Student: How does a nanobody grip a site where a helix with small, greasy side chains lies beside a strand carrying glutamates? The target is a RidA family protein from a Verrucomicrobiota bacterium.

Target sequence: MYTNRSSAEEIWGQQARQALRNVQTAIEAAGGTLADIVALRIYMVNYKPEQADAVVSALREFFPEDGRPASTWIGVSTLAVSNFLIEIEATAVLE

Starting nanobody: DVQLVESGGGLVQAGGSLRLSCAASGFTFSDYRMYWGRQAPGKGREWVSGISRDSSRTAYASSVKGRFTISRDNAKNTLYLQMNNLKPEDTALYYCVKGSSGPRITVSSSGANLYWGQGTQVTVSS

A model of the two together, with the target as the first chain:
């Protein structure tokens, strides 16, 4: 089976950006912004360090360098929703 | 026993409109933030819109902003989504989603930890 590393990085980046857009919509509906996020948990299916660059790129797009929340990155064997490679859980404090 | 029952889906031509409803029961509806999510075939879940407990705040995915309007009627325990200028890419199963109630919130990108209704199908033909 042929594996293209550029394609793998594109898929990880695409899913990371979609996950962050979803988090943003949920936080904004609650009356907050991404700046209200105090912690992230990032779950990655079969995590390997070489996949981190795509996720770091997505985080930089959504969070300025001086405002990035603390994050914990966790490798898992699978996620509850099939075909997801990444799940981002965000904790925010509003008010 | 939480129940979320969506309705109002159907087949519509591009440029058309639909209004989705979600009847909620088994919890104090007015205490909770509410969301609409969708899933197109072969795609991941997308959070479409959300609304605060008293409707003072609303949010939309960029793909639907300006076309969709979320609203709620707390006296009727009902959530709504007015969808205008529908496009074929809006074709999906649309879900009503029960959100959180307090000032400290935890959200996930998939929403897998939240209660989702059974969904109502929206199909937009070109």
């Amino acid at each position: 089976m042929y594996t293209n590393r550029s394609s793998a990085e594109e898929i990880w980046g695409q899913q990371a950006r979609q996950a962050l857009r979803n988090v943003q919509t949920a936080i904004e509906a609650a009356g907050g912004t991404l700046a209200d996020i105090v912690a992230l948990r990032i779950y990655m299916v079969n995590y390997k360090p070489e996949q981190a660059d795509a996720v770091v790129s997505a985080l930089r797009e959504f969070f300025p360098e001086d405002g990035r929340p603390a994050s914990t990155w966790i490798g898992v064997s699978t996620l509850a929703v099939s075909n997801f490679l990444i799940e981002i859980e965000a904790t925010a404090v509003l008010e | 026993d939480v129940q979320l029952v969506e309705s109002g889906g159907g087949l519509v031509q591009a440029g058309g409109s639909l209004r989705l409803s979600c009847a909620a029961s088994g919890f104090t509806f007015s205490d909770y933030r509410m969301y609409w999510g969708r899933q197109a075939p072969g795609k991941g879940r997308e959070w479409v819109s959300g609304i605060s407990r008293d409707s003072s705040r609303t949010a939309y995915a960029s793909s639907v902003k300006g076309r969709f309007t979320i609203s709620r009627d707390n006296a009727k325990n009902t959530l709504y989504l007015q969808m205008n200028n529908l496009k074929p890419e809006d074709t999906a199963l649309y879900y009503c989603v029960k959100g959180s109630s307090g000032p400290r919130i935890t959200v996930s990108s998939s929403g897998a930890n939240l209660y989702w209704g059974q969904g109502t199908q929206v199909t937009v033909s070109s």

Tutor: It has to cover nonpolar surface while giving polar groups partners to replace water. The structures and binding effects here are a model's presumably sensible guesses, not measurements. Numbering is sequential along each chain rather than by an antibody scheme. Substitutions are always in the binder, and each variant is compared with the template, the best design so far.

Student: Ile51 grazes the target's Ala29, while Val107 in CDR3 meets its Val23, Ala26 and Ile27 and pairs backbones with its Ala90. True or false: Ile51→Val + Val107→Ile is predicted to outperform the starting design.

Tutor: True, and it becomes the template. Both positions keep their partners. Isoleucine's extra carbon may fill the nonpolar patch better, though neither substitution is tested alone.

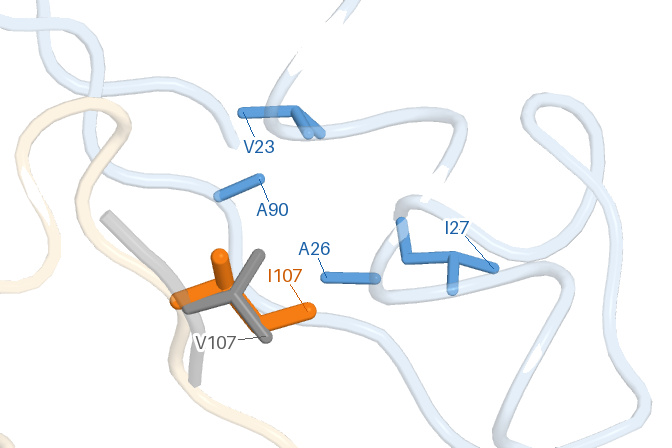
Val107→Ile beside the target's Val23, Ala26, Ile27 and Ala90, with the old side chain gray, the new one orange and target residues blue. Only one of the repeated predictions is pictured each time, with dashes for its possible hydrogen bonds; some don't hold up in repeat predictions, and the text doesn't count them.

Student: Arg57 rests against the target's Gly31, and Gly111 skims its Glu87. Is the predicted effect of Arg57→Val + Gly111→Arg on affinity positive, negative or null?

Tutor: Strongly negative. Val57 still reaches the target's Gly31, but Arg111 forms no salt bridge, and the binder's Ser109 loses its hydrogen bonds to the target's Glu87. Replacing glycine may disturb the loop.

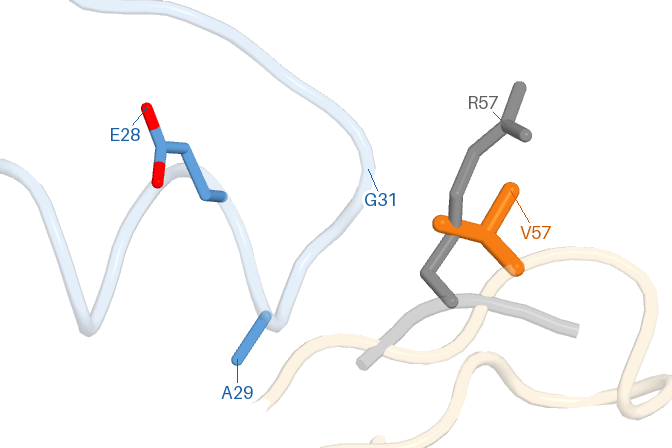
Arg57→Val near the target's Glu28, Ala29 and Gly31.

Student: Pro103 pairs backbones with the target's Leu94, Arg104 brushes its Thr91 and Ala92, and Ser109 hydrogen-bonds to its Asn22, Glu87 and Ile88. Weaker or stronger with Pro103→Tyr + Arg104→Leu + Ser109→Met?

Tutor: Much weaker, the model predicts. Tyr103 and Leu104 gain contact with the target's Val93 and Thr91 respectively. Met109 adds packing too, but lacks serine's hydrogen-bonding hydroxyl, a plausible cost.

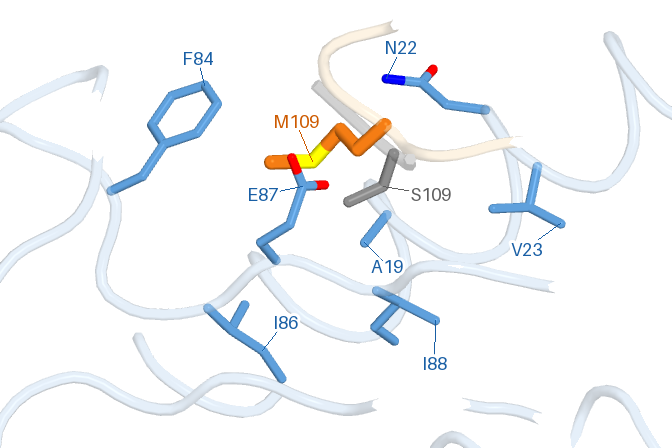
Ser109→Met among the target's Ala19, Asn22, Phe84, Glu87 and Ile88.

Student: Ile105 touches the target's Leu94 and pairs backbones with its Ala92, and Gly111 borders its Glu87. Is Ile105→Phe + Gly111→Ile tagged better, worse or tie?

Tutor: Worse, by prediction. Phe105 spreads onto the target's Ile27 and Ala30, yet Ile111 finds no steady partner. Ser109 again lets go of the target's Glu87, hinting that the loop prefers glycine at 111.

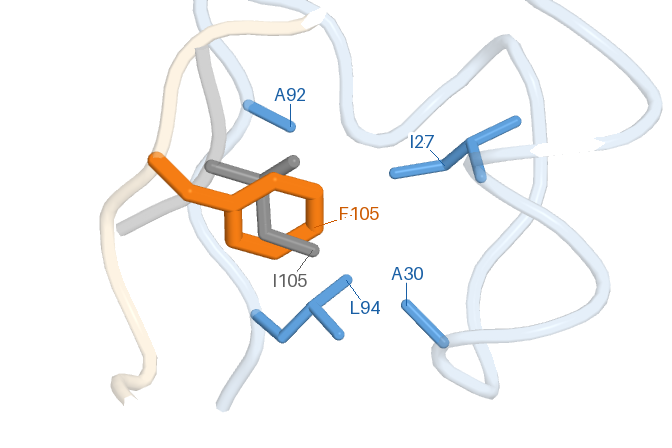
Ile105→Phe with the target's Ile27, Ala30, Ala92 and Leu94.

Student: Ala59 lies against the target's Thr25, Glu28 and Ala29, and Ile105 against its Leu94. Does Ala59→Gly + Ile105→Ala enhance predicted binding?

Tutor: No, it reduces it. Gly59 hardly reaches the helix, and Ala105 keeps only its backbone bond. Both remove carbon, so probably less nonpolar surface is buried.

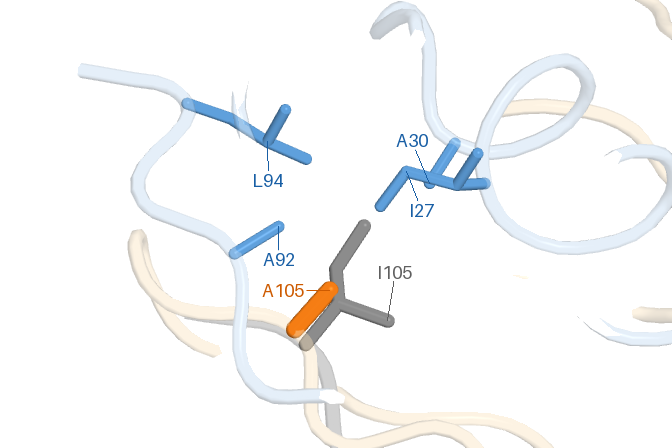
Ile105→Ala facing the target's Ile27, Ala30, Ala92 and Leu94.

Student: Arg33 touches the target's Ala30, and Ser109 nestles by its Ala19 and Ile88. What is the computed verdict on Arg33→Met + Ser109→Trp?

Tutor: Detrimental. Met33 keeps its contact. Trp109 reaches the target's Gln15, Gln18 and Phe84, but that added surface may not repay the loss of serine's side-chain hydrogen bonds.

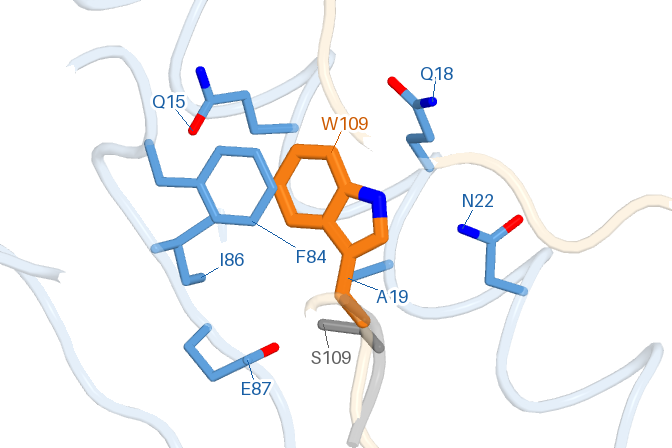
Ser109→Trp near the target's Gln15, Gln18, Ala19, Asn22 and Phe84.

Student: Ala59 and Ile107 touch the target's helix, and Ser109 bonds to its strand. True or false: Ala59→Arg + Ile107→Thr + Ser109→Pro should outperform the template.

Tutor: False, it is predicted to fall far behind, with no reliable pose. Proline lacks a backbone NH to donate, and threonine brings polarity to a greasy patch, but these are only suspects.

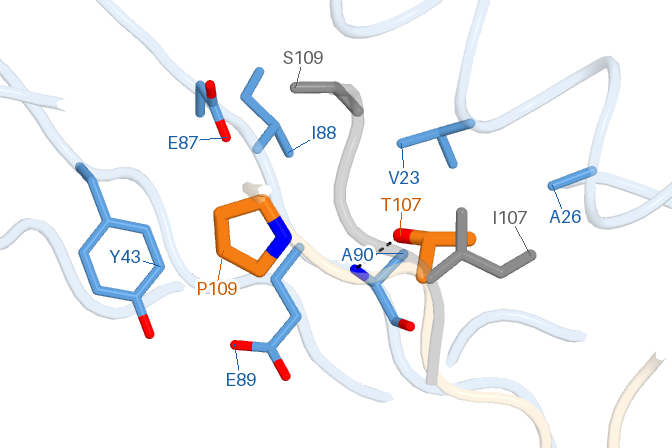
Ile107→Thr + Ser109→Pro with the target's Val23, Ala26, Ile88 and Ala90.

Student: Arg104 skims the target's Thr91, Ile105 meets its Leu94, and Ser109 pairs with its Ile88. For Arg104→His + Ile105→Val + Ser109→Lys, is the modelled effect positive, negative or null?

Tutor: Negative, by a wide margin. His104 makes little contact, and Val105 adds the target's Ala30. Lys109 loses the pairing with the target's Ile88 and gains no salt bridge, suggesting that a long chain fits poorly.

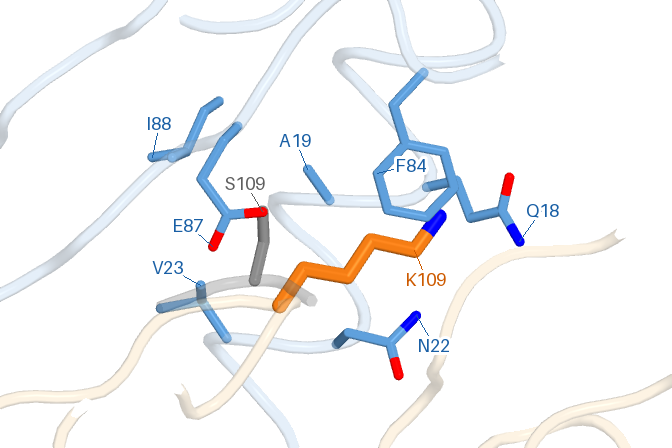
Ser109→Lys beside the target's Ala19, Phe84, Glu87 and Ile88.

Student: Tyr35 touches the target's Ala26 and Ala29 and hydrogen-bonds to the Ala26 backbone. Thr106 meets its Glu89, and Ser109 its Ile88. Weaker or stronger with Tyr35→Trp + Thr106→Phe + Ser109→Tyr?

Tutor: Far weaker in the prediction, and the binder cannot be placed with confidence. So many bulky rings may crowd the interface.

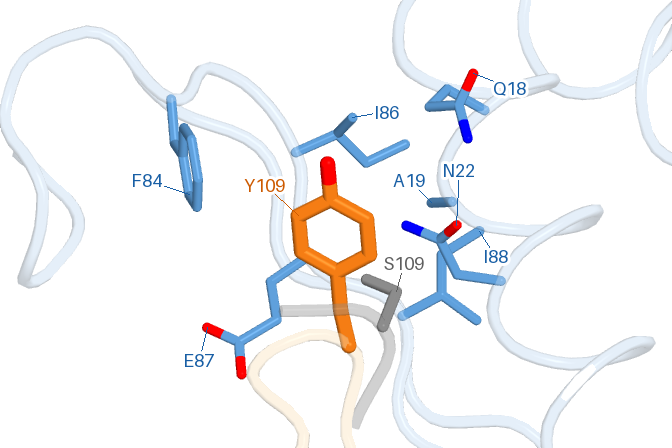
Ser109→Tyr among the target's Ala19, Asn22, Phe84 and Ile88.

Student: Tyr35 bonds to the target's Ala26, Pro103 to its Leu94, and Arg104 grazes its Ala92. Better, worse or tie for Tyr35→Asn + Pro103→Gly + Arg104→Ser?

Tutor: Predicted to be much worse, with no trustworthy pose to explain why. Asparagine may cover the helix poorly, or glycine may loosen CDR3.

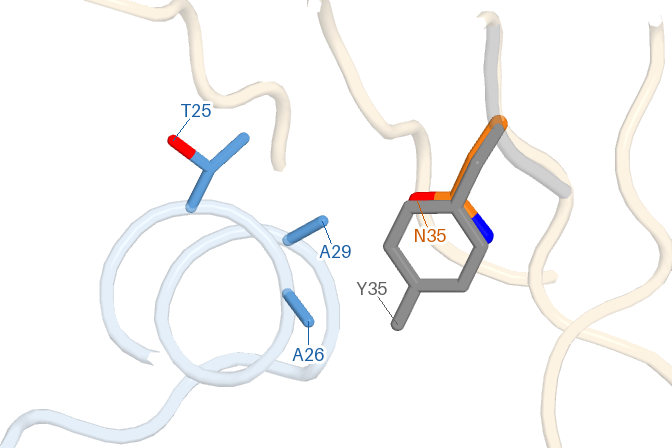
Tyr35→Asn, overlaid on the template's pose, near the target's Thr25, Ala26 and Ala29.

Student: Ser110 touches the target's Phe84 and hydrogen-bonds to its Glu87 through both side chain and backbone. Is Ser110→Arg expected to enhance binding?

Tutor: No, to reduce it. Arg110 bonds to the backbone of the target's Ile86, but merely lies against its Glu87. The binder's Arg45 and Trp47 also lose backbone bonds to the target's Asn22. Serine's short-range geometry seems to matter more than opposite charge.

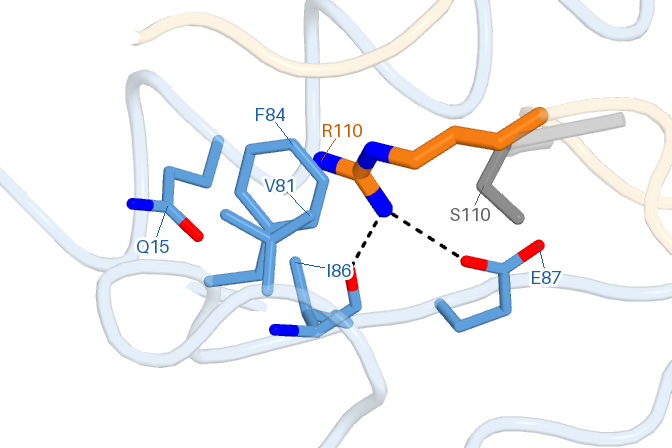
Ser110→Arg with the target's Phe84, Ile86 and Glu87.

Student: Tyr35 covers the target's Ala26, Ser52 pairs backbones with its Ala29, and Thr106 meets its Glu89. Verdict on Tyr35→Arg + Ser52→Gly + Thr106→Ile?

Tutor: Severely detrimental, as modelled, and the pose is too uncertain to read. A charge against the helix's alanines could be costly, but nothing isolates it.

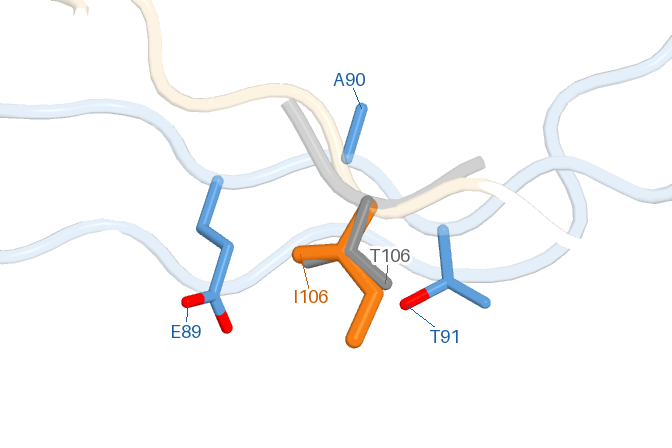
Thr106→Ile by the target's Glu89, Ala90 and Thr91.

Student: Arg104 barely reaches the target's Thr91, and Ser110 bonds to its Glu87. True or false: Arg104→Trp + Ser110→Lys would beat the template.

Tutor: False, it is predicted to underperform. Trp104 settles against the target's Thr91 and Val93, but neither Lys110 nor Ser109 hydrogen-bonds to its Glu87. As with arginine, length at 110 probably spoils the fit.

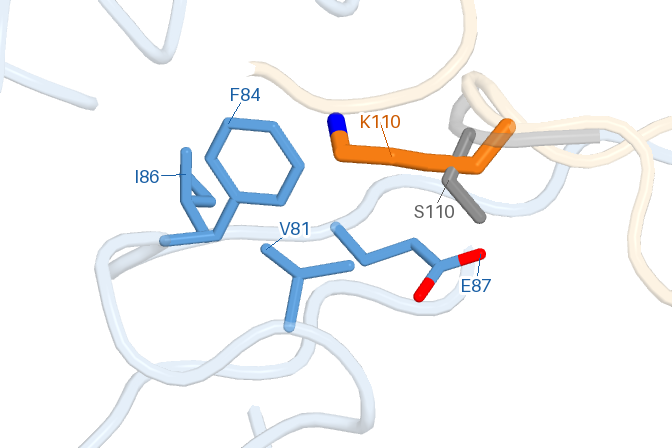
Ser110→Lys near the target's Phe84, Ile86 and Glu87.

Student: Thr106 contacts the target's Glu89, while Ala112 has no steady partner. Is the computed effect of Thr106→Val + Ala112→Gly positive, negative or null?

Tutor: Essentially null. Val106 keeps the contact and Gly112 stays free, so threonine's hydroxyl looks dispensable. Ser109 loses a side-chain bond to the target's Glu87, so that loss alone need not be costly.

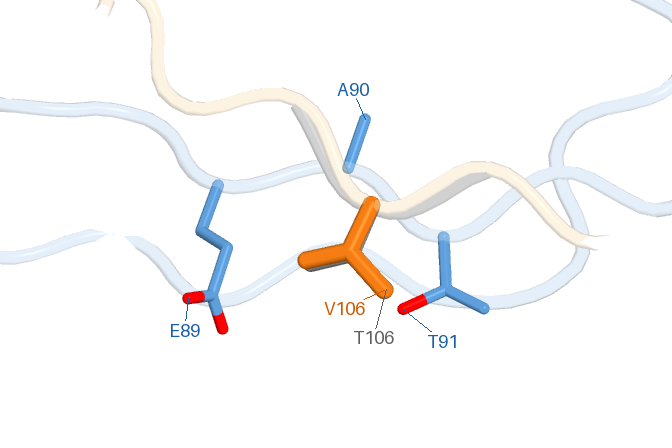
Thr106→Val beside the target's Glu89, Ala90 and Thr91.

Student: Val51 only brushes the target's Ala29. Weaker or stronger with Val51→Ala?

Tutor: Neither, in the model. Ala51 brushes the same residue, so this side chain apparently contributes little to the interface.

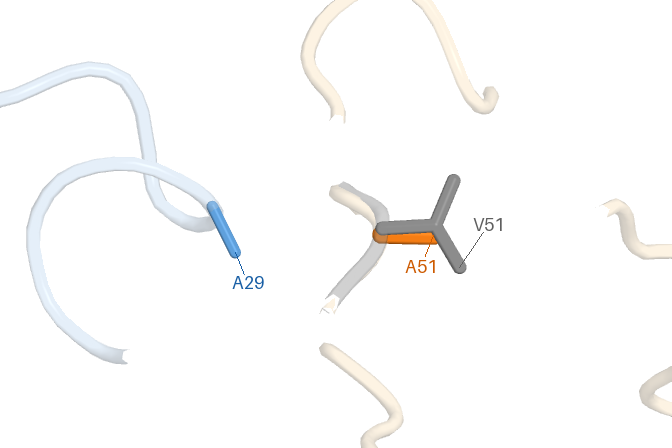
Val51→Ala near the target's Ala29.

Student: Thr106 lies alongside the target's Glu89. Is Thr106→Arg tagged better, worse or tie?

Tutor: A predicted tie, although Arg106 forms a salt bridge with that glutamate. Shedding water and immobilizing a flexible side chain may cancel the attraction.

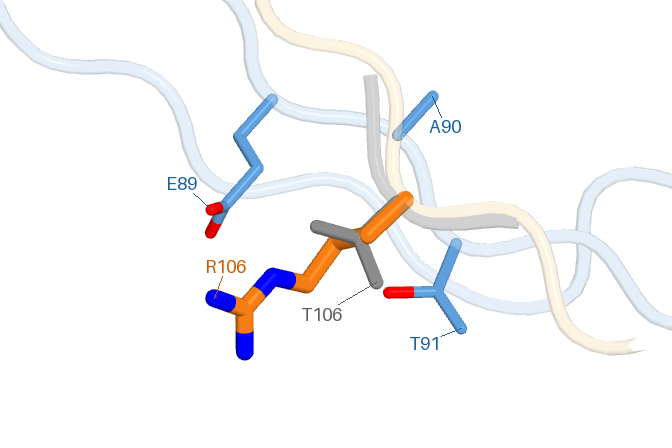
Thr106→Arg with the target's Glu89, Ala90 and Thr91.

Student: Arg33 touches the target's Ala30, Ser52 pairs backbones with its Ala29, and Ser108 hydrogen-bonds to its Glu87. Does Arg33→Pro + Ser52→Thr + Ser108→Arg enhance modelled binding?

Tutor: Yes, and this is the new template. Pro33 keeps its contact, and Thr52 adds packing against the target's Ala29. Arg108 lies across the target's Glu87 and Glu89, forming a salt bridge with the latter, while Arg57 gains bonds to the backbone of its Gly31 and Gly32. Charge pairing may help here, but the credit cannot be divided.

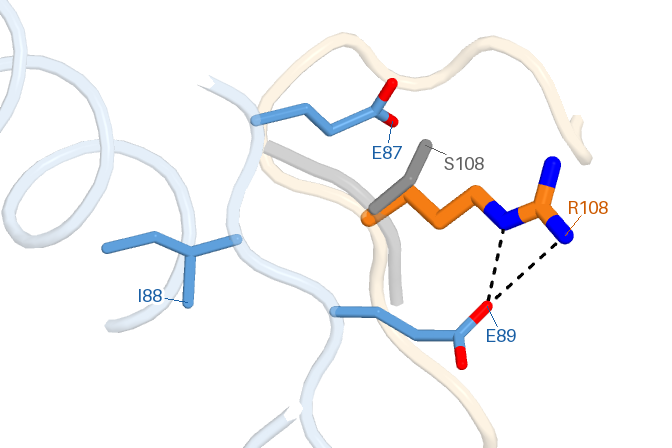
Ser108→Arg beside the target's Glu87, Ile88 and Glu89.

Student: Gly50 skims the target's Thr25 and Ala29, Arg57 bonds to its Gly31 and Gly32, and Ile107 covers its Val23, Ala26 and Ile27. Verdict on Gly50→Ile + Arg57→Gly + Ile107→Leu?

Tutor: Predicted detrimental. Ile50 presses against the helix, but Gly57 has no lasting contact, Leu107 misses the target's Val23, and Tyr35 loses its bond to the target's Ala26. Those losses probably outweigh the gain.

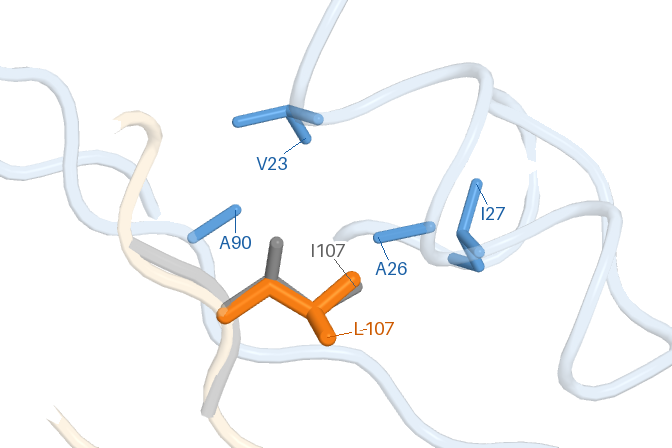
Ile107→Leu facing the target's Val23, Ala26, Ile27 and Ala90.

Student: Tyr35 sits against the target's Ala26 and Ala29, bonding to the Ala26 backbone. True or false: Tyr35→Ile is predicted to outperform the template.

Tutor: True, so it is carried forward. Ile35 gives up the hydrogen bond and touches only the target's Ala26. However, the binder's Pro33 now reaches the target's Ala29, Glu46 meets its Gln18, and Trp47 gains a backbone bond to its Thr25. A compact nonpolar side chain may let the framework settle against the helix.

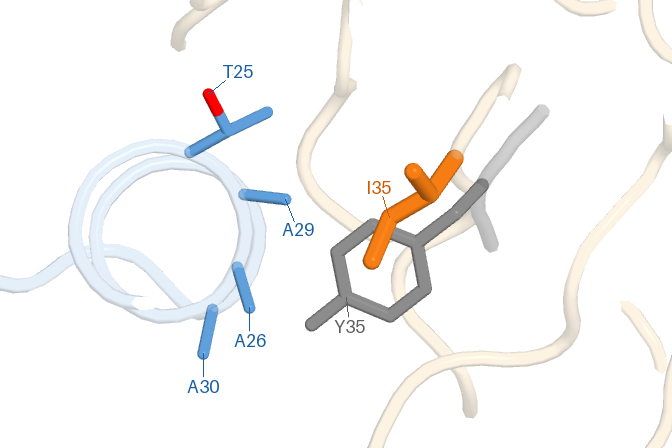
Tyr35→Ile with the target's Thr25, Ala26, Ala29 and Ala30.

Student: Which design comes out best overall?

Tutor: That one, with a confidently modelled interface and far better predicted binding than the start. It carries Arg33→Pro + Tyr35→Ile + Ile51→Val + Ser52→Thr + Val107→Ile + Ser108→Arg.

Final sequence: DVQLVESGGGLVQAGGSLRLSCAASGFTFSDYPMIWGRQAPGKGREWVSGVTRDSSRTAYASSVKGRFTISRDNAKNTLYLQMNNLKPEDTALYYCVKGSSGPRITIRSSGANLYWGQGTQVTVSS

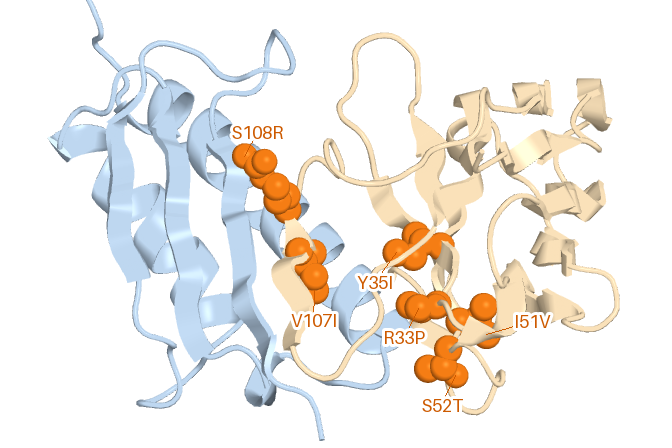
The whole final complex, target pale blue and binder pale orange, with side chains that differ from the start shown as orange spheres.

Student: So what does this target want from a binder?

Tutor: The predictions favor a CDR3 that pairs backbones with the target's Ile88, Ala90, Ala92 and Leu94 through positions 109, 107, 105 and 103. They favor isoleucine at 35 and 107 against the nonpolar helix, with Trp47 alongside, and small serines at 109 and 110 for close hydrogen bonding. Arginine appears to suit 108, by the target's glutamates, and 57, by its glycine loop, though neither is tested alone. Positions 51 and 106 tolerate some change.

They argue against large side chains at 109 and 110 and, less certainly, against replacing Gly111, putting polar or very bulky residues at 35, or trimming 59 and 105 together. An extra contact or salt bridge does not by itself ensure better predicted binding.